Student: The target is a ubiquitin-like domain-containing protein from Fagales, possibly just one domain of it.

Target sequence: MVLFKITGGELKPEIEMPPSATILKLKEKIYELLKVEVGRQTLMFGHILMENDRIIDSYFFPQFIMLSLTVTPLLGQPKVNISLKSIDKVENIRIRETQKVAELREKISRRWGIPIKQITLFRLSEEMDDNLLLSAYYISQDSEIEVQIQIDPR

Starting minibinder: QSLLLPSEEFRKLAKEFVKGLLEALEKYEGDFKKIKKAFKKVVEKEEKKLTEEMKDAFEGYRISLVEYFEEDVGDDKEKQKKYKKRLKKFYKRL

Co-folded model of the target and the binder:
Amino acid sequence: MVLFKITGGELKPEIEMPPSATILKLKEKIYELLKVEVGRQTLMFGHILMENDRIIDSYFFPQFIMLSLTVTPLLGQPKVNISLKSIDKVENIRIRETQKVAELREKISRRWGIPIKQITLFRLSEEMDDNLLLSAYYISQDSEIEVQIQIDPR
Amino acid sequence: QSLLLPSEEFRKLAKEFVKGLLEALEKYEGDFKKIKKAFKKVVEKEEKKLTEEMKDAFEGYRISLVEYFEEDVGDDKEKQKKYKKRLKKFYKRL
Repeated sequence: MVLFKITGGELKPEIEMPPSATILKLKEKIYELLKVEVGRQTLMFGHILMENDRIIDSYFFPQFIMLSLTVTPLLGQPKVNISLKSIDKVENIRIRETQKVAELREKISRRWGIPIKQITLFRLSEEMDDNLLLSAYYISQDSEIEVQIQIDPR
Repeated sequence: QSLLLPSEEFRKLAKEFVKGLLEALEKYEGDFKKIKKAFKKVVEKEEKKLTEEMKDAFEGYRISLVEYFEEDVGDDKEKQKKYKKRLKKFYKRL
């Protein structure tokens, strides 16, 4: 098994692949984890483009492999559907990938009637930074965001 | 030749690079700050030898070996031992 660390955003997931697998199969695993469509993924080793039809073992990777992921922006910055998951419910909402995390927190506050300071957002267990774009957390169509609500008023 | 090893000249440079990293790990065992400084000097030494055709591939090795060490290994001595062991495996493959 070969271990890849995916970089380029705020999340740095690790993915294990058999060395006989293709880069395309690696991109399919990234889709399973992040919900970023394969066709939008560009993977680089330094400045070397990873090609979909090549077998991982053909690259002669070092024992530690960091690949940068760049996600091709959607034309026109359309709204996409994402899932908000809290302890009590799952709710779908529409947002643009280019919006800030703060804008999402504000939208949740208004929609759920909860003070904004009680809301904390997580993407794959990482707390999201208000000042960053949703795209920095690989948010795209059908992404899931965890919403933690602190009911104890402070 | 793979795209990450574009020539026999680059393979020799990569082997020298990895050897330099291993020597730094042995010399400064357990001292993250000294290892980090030594790694920077090894990178600078090898960067002076790069031809244009080598630069793209070398950047990938620099990121995967040096930046990985700084970000994911750090001053954790158990992770440093694992990093060194795995780097020795890569050295033998070169």

Tutor: All structures and binding changes here are computed predictions, unconfirmed by measurement.

Student: The first trial makes p.Lys15Arg and p.Glu67Val in the binder. Lys15 has no steady target contact, and Glu67 grazes target Met66. Does the binder attach better?

Tutor: Yes, it is predicted to, and this becomes the parent, the best design so far. Neither new residue holds a contact, so contacts don't explain the gain.

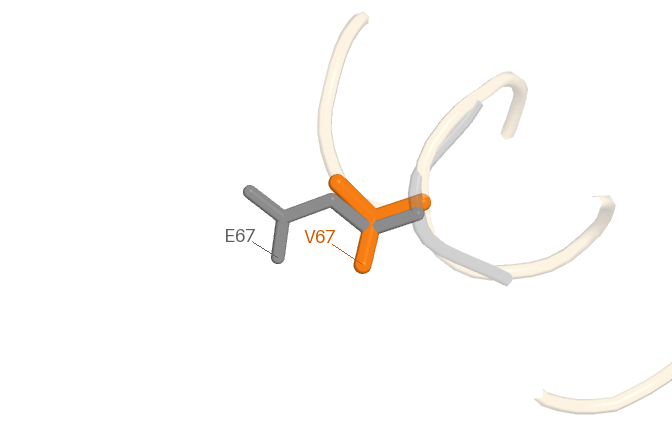
p.Glu67Val, with no target residue near enough to draw; close-ups show old side chains gray, new ones orange and target residues blue. Only one of the repeated predictions is pictured each time, with dashes for its possible hydrogen bonds; only those that persist from model to model count as bonds in the text.

Student: What is the impact of p.Leu4Ala with p.Ile63Val? Loop residue Leu4 rests against target Phe45, Ile48, Tyr59 and Phe61, and Ile63 against target Met66.

Tutor: Predicted binding strength decreases sharply. Val63 keeps its contact, but Ala4 only brushes target Arg54, Ser58 and Tyr59. Alanine is probably too short for that hydrophobic patch.

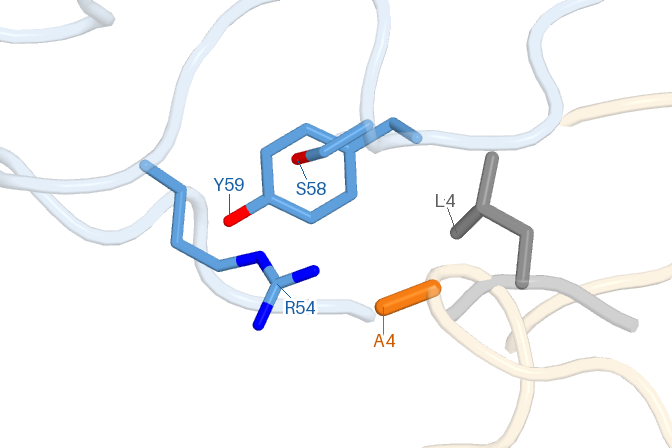
p.Leu4Ala near target Arg54, Ser58 and Tyr59, with the old binder overlaid on the new pose.

Student: Glu71 skims target Met66, while Phe90 lies against target Phe60 and Pro62. Should I expect p.Glu71Ile with p.Phe90Trp to boost binding?

Tutor: No, expect a steep decline. Ile71 has no lasting contact. Trp90 adds target Phe61, but binder Leu3 loses its backbone hydrogen bond to target Ser58. The larger ring may unsettle the fit.

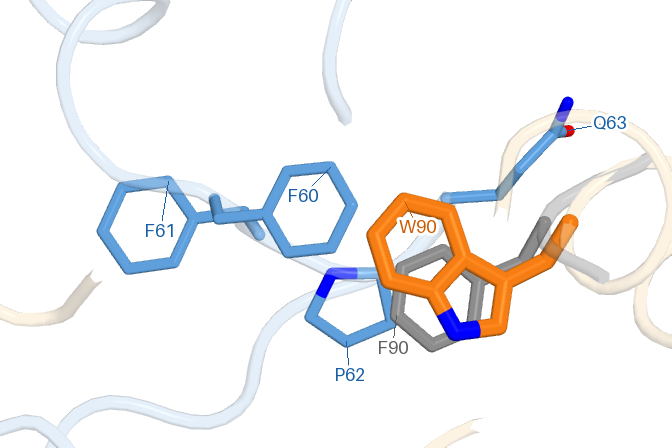
p.Phe90Trp with target Phe60, Phe61, Pro62 and Gln63.

Student: Ala14 makes no steady contact, and Arg86 meets target Gln63 and Phe64. Do p.Ala14Met and p.Arg86Asp impair binding?

Tutor: No, they improve predicted binding, giving a new parent. Met14 stays off the target, Asp86 keeps the same partners, and binder Phe90 gains target Phe61. That packing may help, but neither replacement can be credited alone.

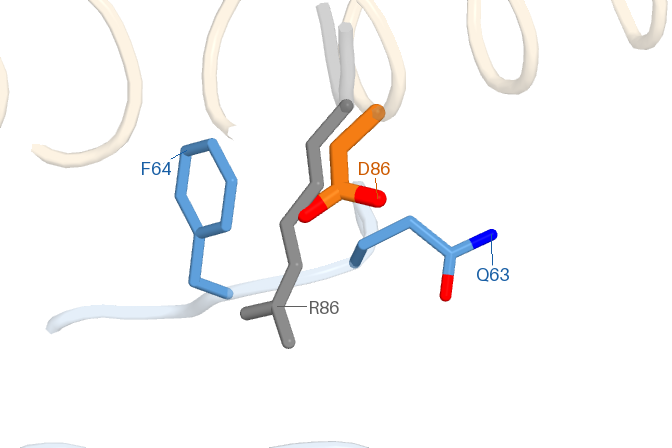
p.Arg86Asp beside target Gln63 and Phe64.

Student: Lys33 is off the interface, while Asp72 forms a salt bridge with target Lys5 near the like-charged target Glu14. Is attachment better after p.Lys33Glu and p.Asp72Asn?

Tutor: No, it is modelled as about the same, so the parent stays. Glu33 remains uninvolved, and Asn72 hydrogen-bonds to target Lys5. Shedding repulsion may offset losing the salt bridge.

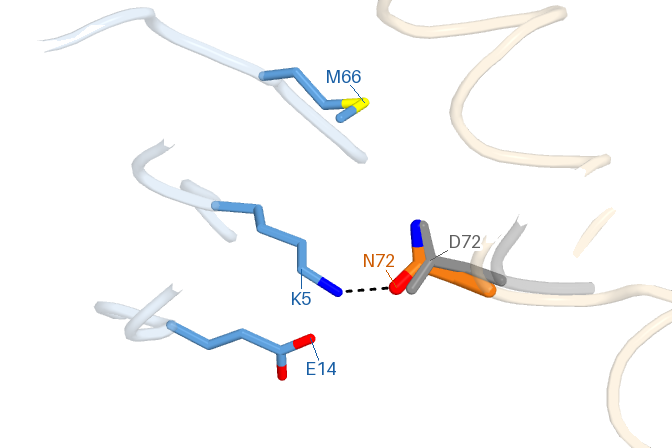
p.Asp72Asn with target Lys5, Glu14 and Met66.

Student: How do p.Glu59Tyr and p.Asp86Leu affect binding? Glu59 lies along target Gly46 and His47, and Asp86 along target Gln63 and Phe64.

Tutor: Predicted strength is essentially unaffected, and neither is kept. Both new residues retain those partners, suggesting that neither site needs an acid.

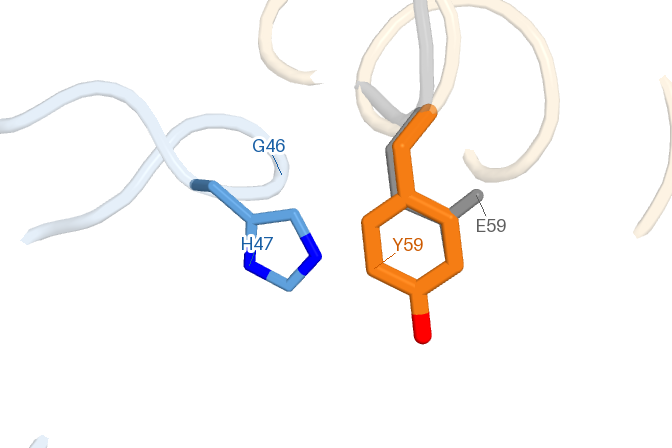
p.Glu59Tyr beside target Gly46 and His47.

Student: Should p.Glu59Asn with p.Ser64Leu boost binding? Glu59 touches that same target loop, and Ser64 hydrogen-bonds to the backbone of target Met66.

Tutor: No, expect a large decline. Asn59 hardly reaches the loop. Leu64 contacts target Phe45, Pro62, Phe64, Ile65 and Met66 but has no hydroxyl for the bond, and extra hydrophobic contact probably cannot compensate.

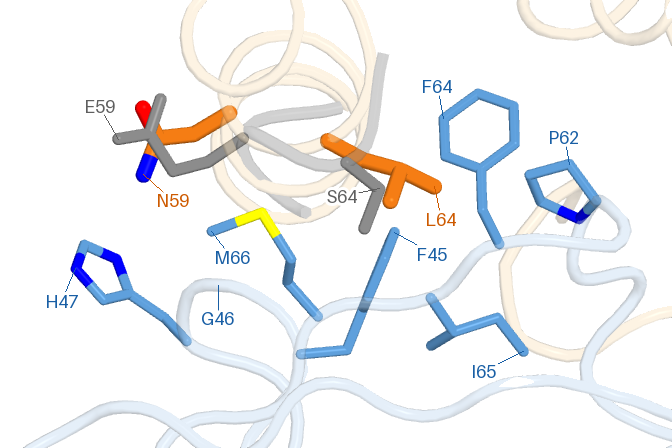
p.Ser64Leu and p.Glu59Asn with target residues including Gly46, His47 and Met66.

Student: Do p.Glu59Lys and p.Tyr68Phe impair binding? Glu59 borders target Gly46 and His47, and Tyr68 covers target Phe64 and Met66.

Tutor: No, predicted binding is left intact, and the parent stands. Both keep their partners, with Lys59 adding a hydrogen bond to target His47. The tyrosine hydroxyl seems dispensable.

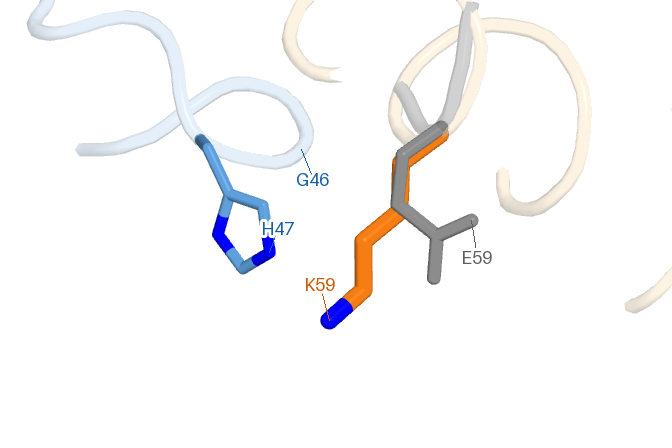
p.Glu59Lys beside target Gly46 and His47.

Student: Pro6 and Lys41 lack steady contacts, and Ile63 leans on target Met66. Is attachment better after p.Pro6Lys, p.Lys41Glu and p.Ile63Lys?

Tutor: Yes, it is computed to be better, and all are carried forward. Lys6 and Glu41 stay clear of the target. Lys63 still meets target Met66, presumably through its hydrocarbon stem, and binder Val67 joins it. That added packing may contribute.

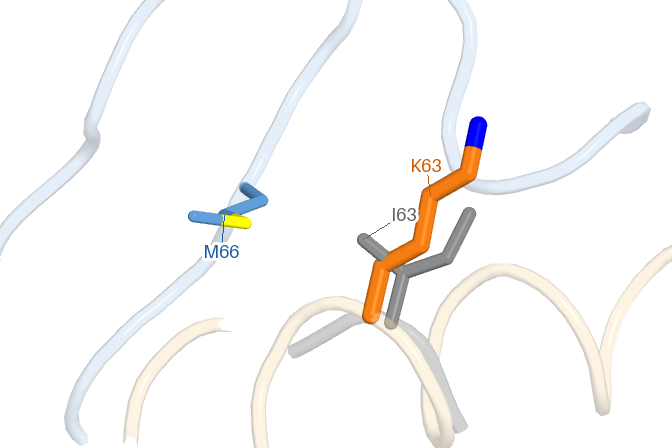
p.Ile63Lys against target Met66.

Student: What do p.Leu3Val and p.Ser64Trp do? Leu3 touches target Arg54, Ser58 and Tyr59, and Ser64 bonds to target Met66's backbone.

Tutor: Predicted strength falls greatly. Val3 preserves its contacts. Trp64 bonds to target Phe64's backbone instead, while binder Leu65 and Val67 lose their packing. Bulk at 64 probably pushes this helix out of place.

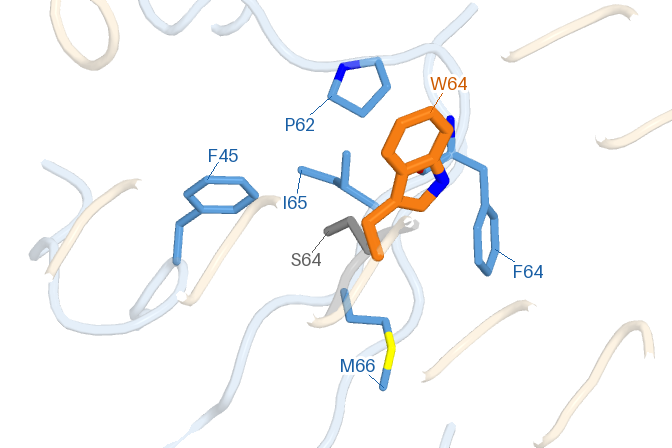
p.Ser64Trp among target Phe45, Pro62, Phe64, Ile65 and Met66.

Student: Leu4 occupies the patch around target Phe45, Leu65 touches target Pro62, and Leu94 touches target Phe60. Should p.Leu4Gly, p.Leu65Ala and p.Leu94Gln boost binding?

Tutor: No, expect a major decline. Gly4 and Ala65 lose contact, Gln94 only grazes its partner, and the binder shifts. Stripping away hydrophobic side chains is the likely cause.

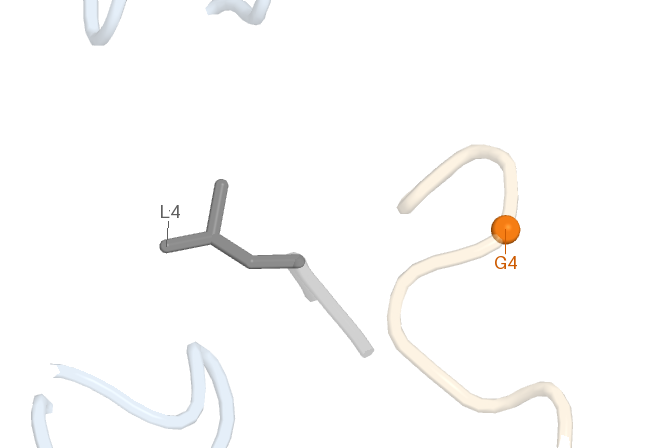
p.Leu4Gly, with the old binder overlaid on the new pose and no target residue near enough to draw.

Student: Do p.Glu59Ala, p.Ser64His and p.Phe90Leu impair binding? The old residues meet, respectively, target Gly46 and His47, target Met66's backbone, and target Phe60 through Pro62.

Tutor: Yes, predicted binding is severely impaired. No reliable pose emerges, so new contacts cannot be read, though losing Ser64 is again a suspect.

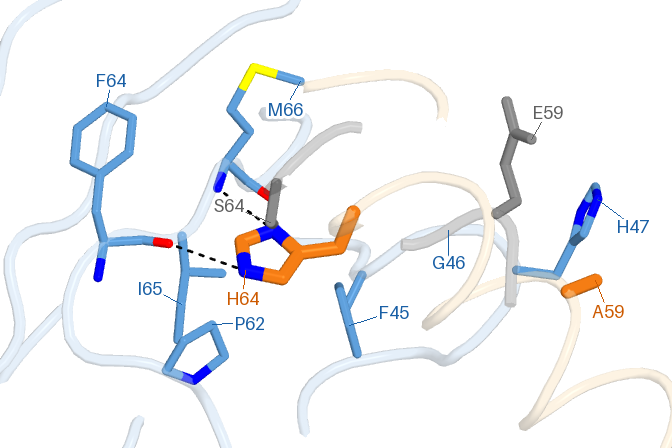
p.Ser64His and p.Glu59Ala with target residues including Gly46, His47 and Met66.

Student: Gly60 skims target Phe45 and Gly46, Tyr68 touches target Phe64, and Arg93 touches target Phe60 while bonding to target Phe61's backbone. Is attachment better after p.Gly60Asp, p.Tyr68Trp and p.Arg93Glu?

Tutor: No, it is predicted to be far poorer. Asp60 bonds to target His47's backbone and Trp68 spreads to target Leu3, Lys5 and Met66, but Glu93 loses the backbone bond, and the binder's N-terminal loop loses contacts. Added bulk may displace the binder.

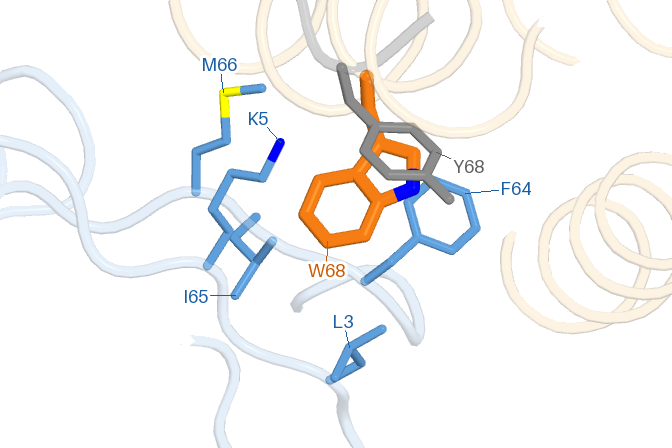
p.Tyr68Trp with target Leu3, Lys5, Phe64, Ile65 and Met66.

Student: What is the impact of p.Lys19Glu, p.Asp56Glu and p.Gly60Ser? Lys19 has no steady contact. Asp56 touches target His47 and Ile48, bonding backbone to backbone with the histidine, and Gly60 skims target Phe45 and Gly46.

Tutor: Predicted strength decreases markedly. Glu19 stays uninvolved. Glu56 still hydrogen-bonds to target His47 but loses the backbone pairing and target Ile48, while Ser60 presses on target Phe45. There may be little room here.

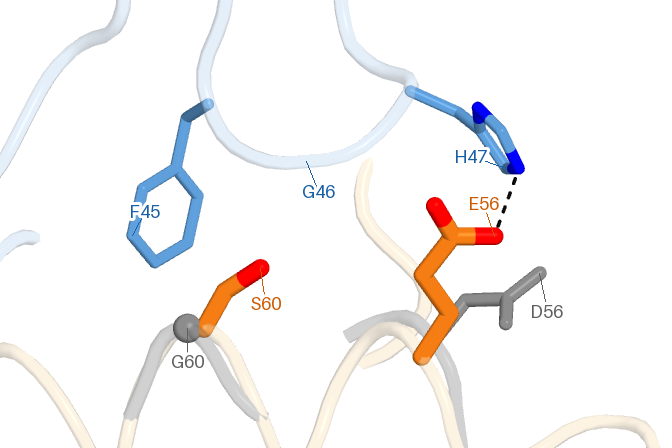
p.Asp56Glu and p.Gly60Ser near target Phe45, Gly46 and His47, with the old binder overlaid on the new pose.

Student: Should p.Arg11Val, p.Gly60Tyr and p.Tyr61Ile boost binding? Arg11 touches target Phe60, Gly60 lies by target Phe45 and Gly46, and Tyr61 touches target Phe45 and Pro62 while bonding to target Phe60's backbone.

Tutor: No, expect a large drop, with no trustworthy pose to inspect. Crowding at 60 or losing Tyr61's ring and hydroxyl could be responsible.

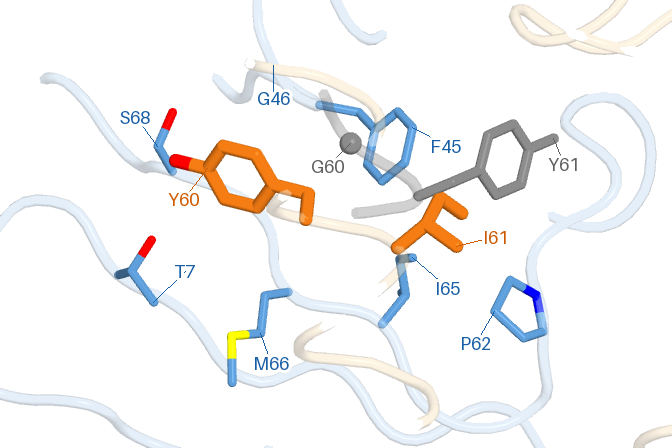
p.Tyr61Ile and p.Gly60Tyr with target residues including Phe45, Gly46 and Pro62.

Student: Do p.Asp56Glu and p.Ala57Glu impair binding? Both old residues touch target Ile48, and Asp56 also pairs with target His47.

Tutor: Yes, predicted binding is impaired. Glu56 keeps the backbone bond but again loses target Ile48. Glu57 contacts target Phe45 and Ile48, hydrophobic neighbours that probably suit a carboxylate poorly.

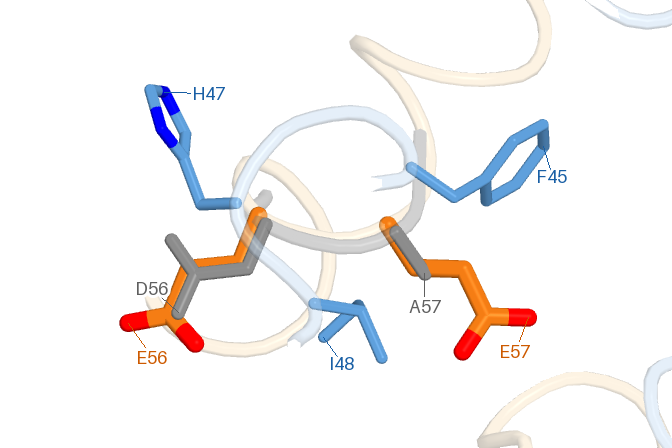
p.Asp56Glu and p.Ala57Glu with target Phe45, His47 and Ile48.

Student: Which design is best overall?

Tutor: The ninth trial's, predicted to bind far better than the start, with a confidently modelled interface. It carries p.Pro6Lys, p.Ala14Met, p.Lys15Arg, p.Lys41Glu, p.Ile63Lys, p.Glu67Val and p.Arg86Asp.

Final sequence: QSLLLKSEEFRKLMREFVKGLLEALEKYEGDFKKIKKAFKEVVEKEEKKLTEEMKDAFEGYRKSLVVYFEEDVGDDKEKQKKYKKDLKKFYKRL

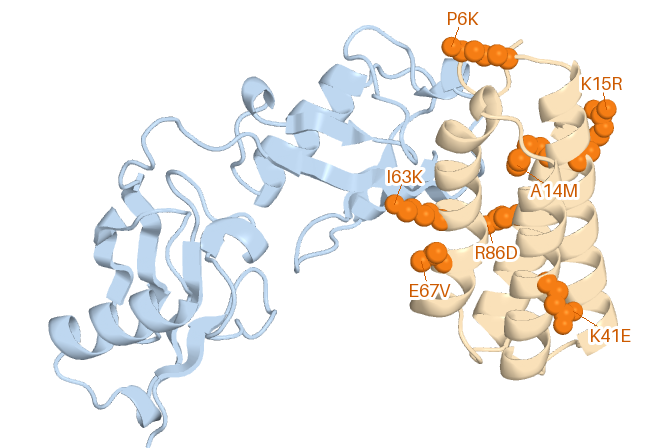
The final complex, target pale blue and binder pale orange, with side chains that differ from the start as orange spheres.

Student: What does this target want from a binder?

Tutor: The predictions favor hydrophobic cover: binder Leu4 on target Phe45, Ile48, Tyr59 and Phe61, with binder Tyr61, Leu65, Phe90 and Leu94 around target Phe60 through Pro62. They also favor hydrogen bonds to the target backbone from binder Leu3, Asp56, Tyr61, Ser64 and Arg93, and small residues at binder 57, 60 and 64.

Binder 59 appears to accept glutamate, tyrosine or lysine, 68 tyrosine or phenylalanine, 72 aspartate or asparagine, and 86 varied chemistry. Avoid shrinking Leu4, lengthening Asp56, enlarging the small residues, or putting tryptophan at 68 or 90. Replacements always come in groups here, so each preference is an inference.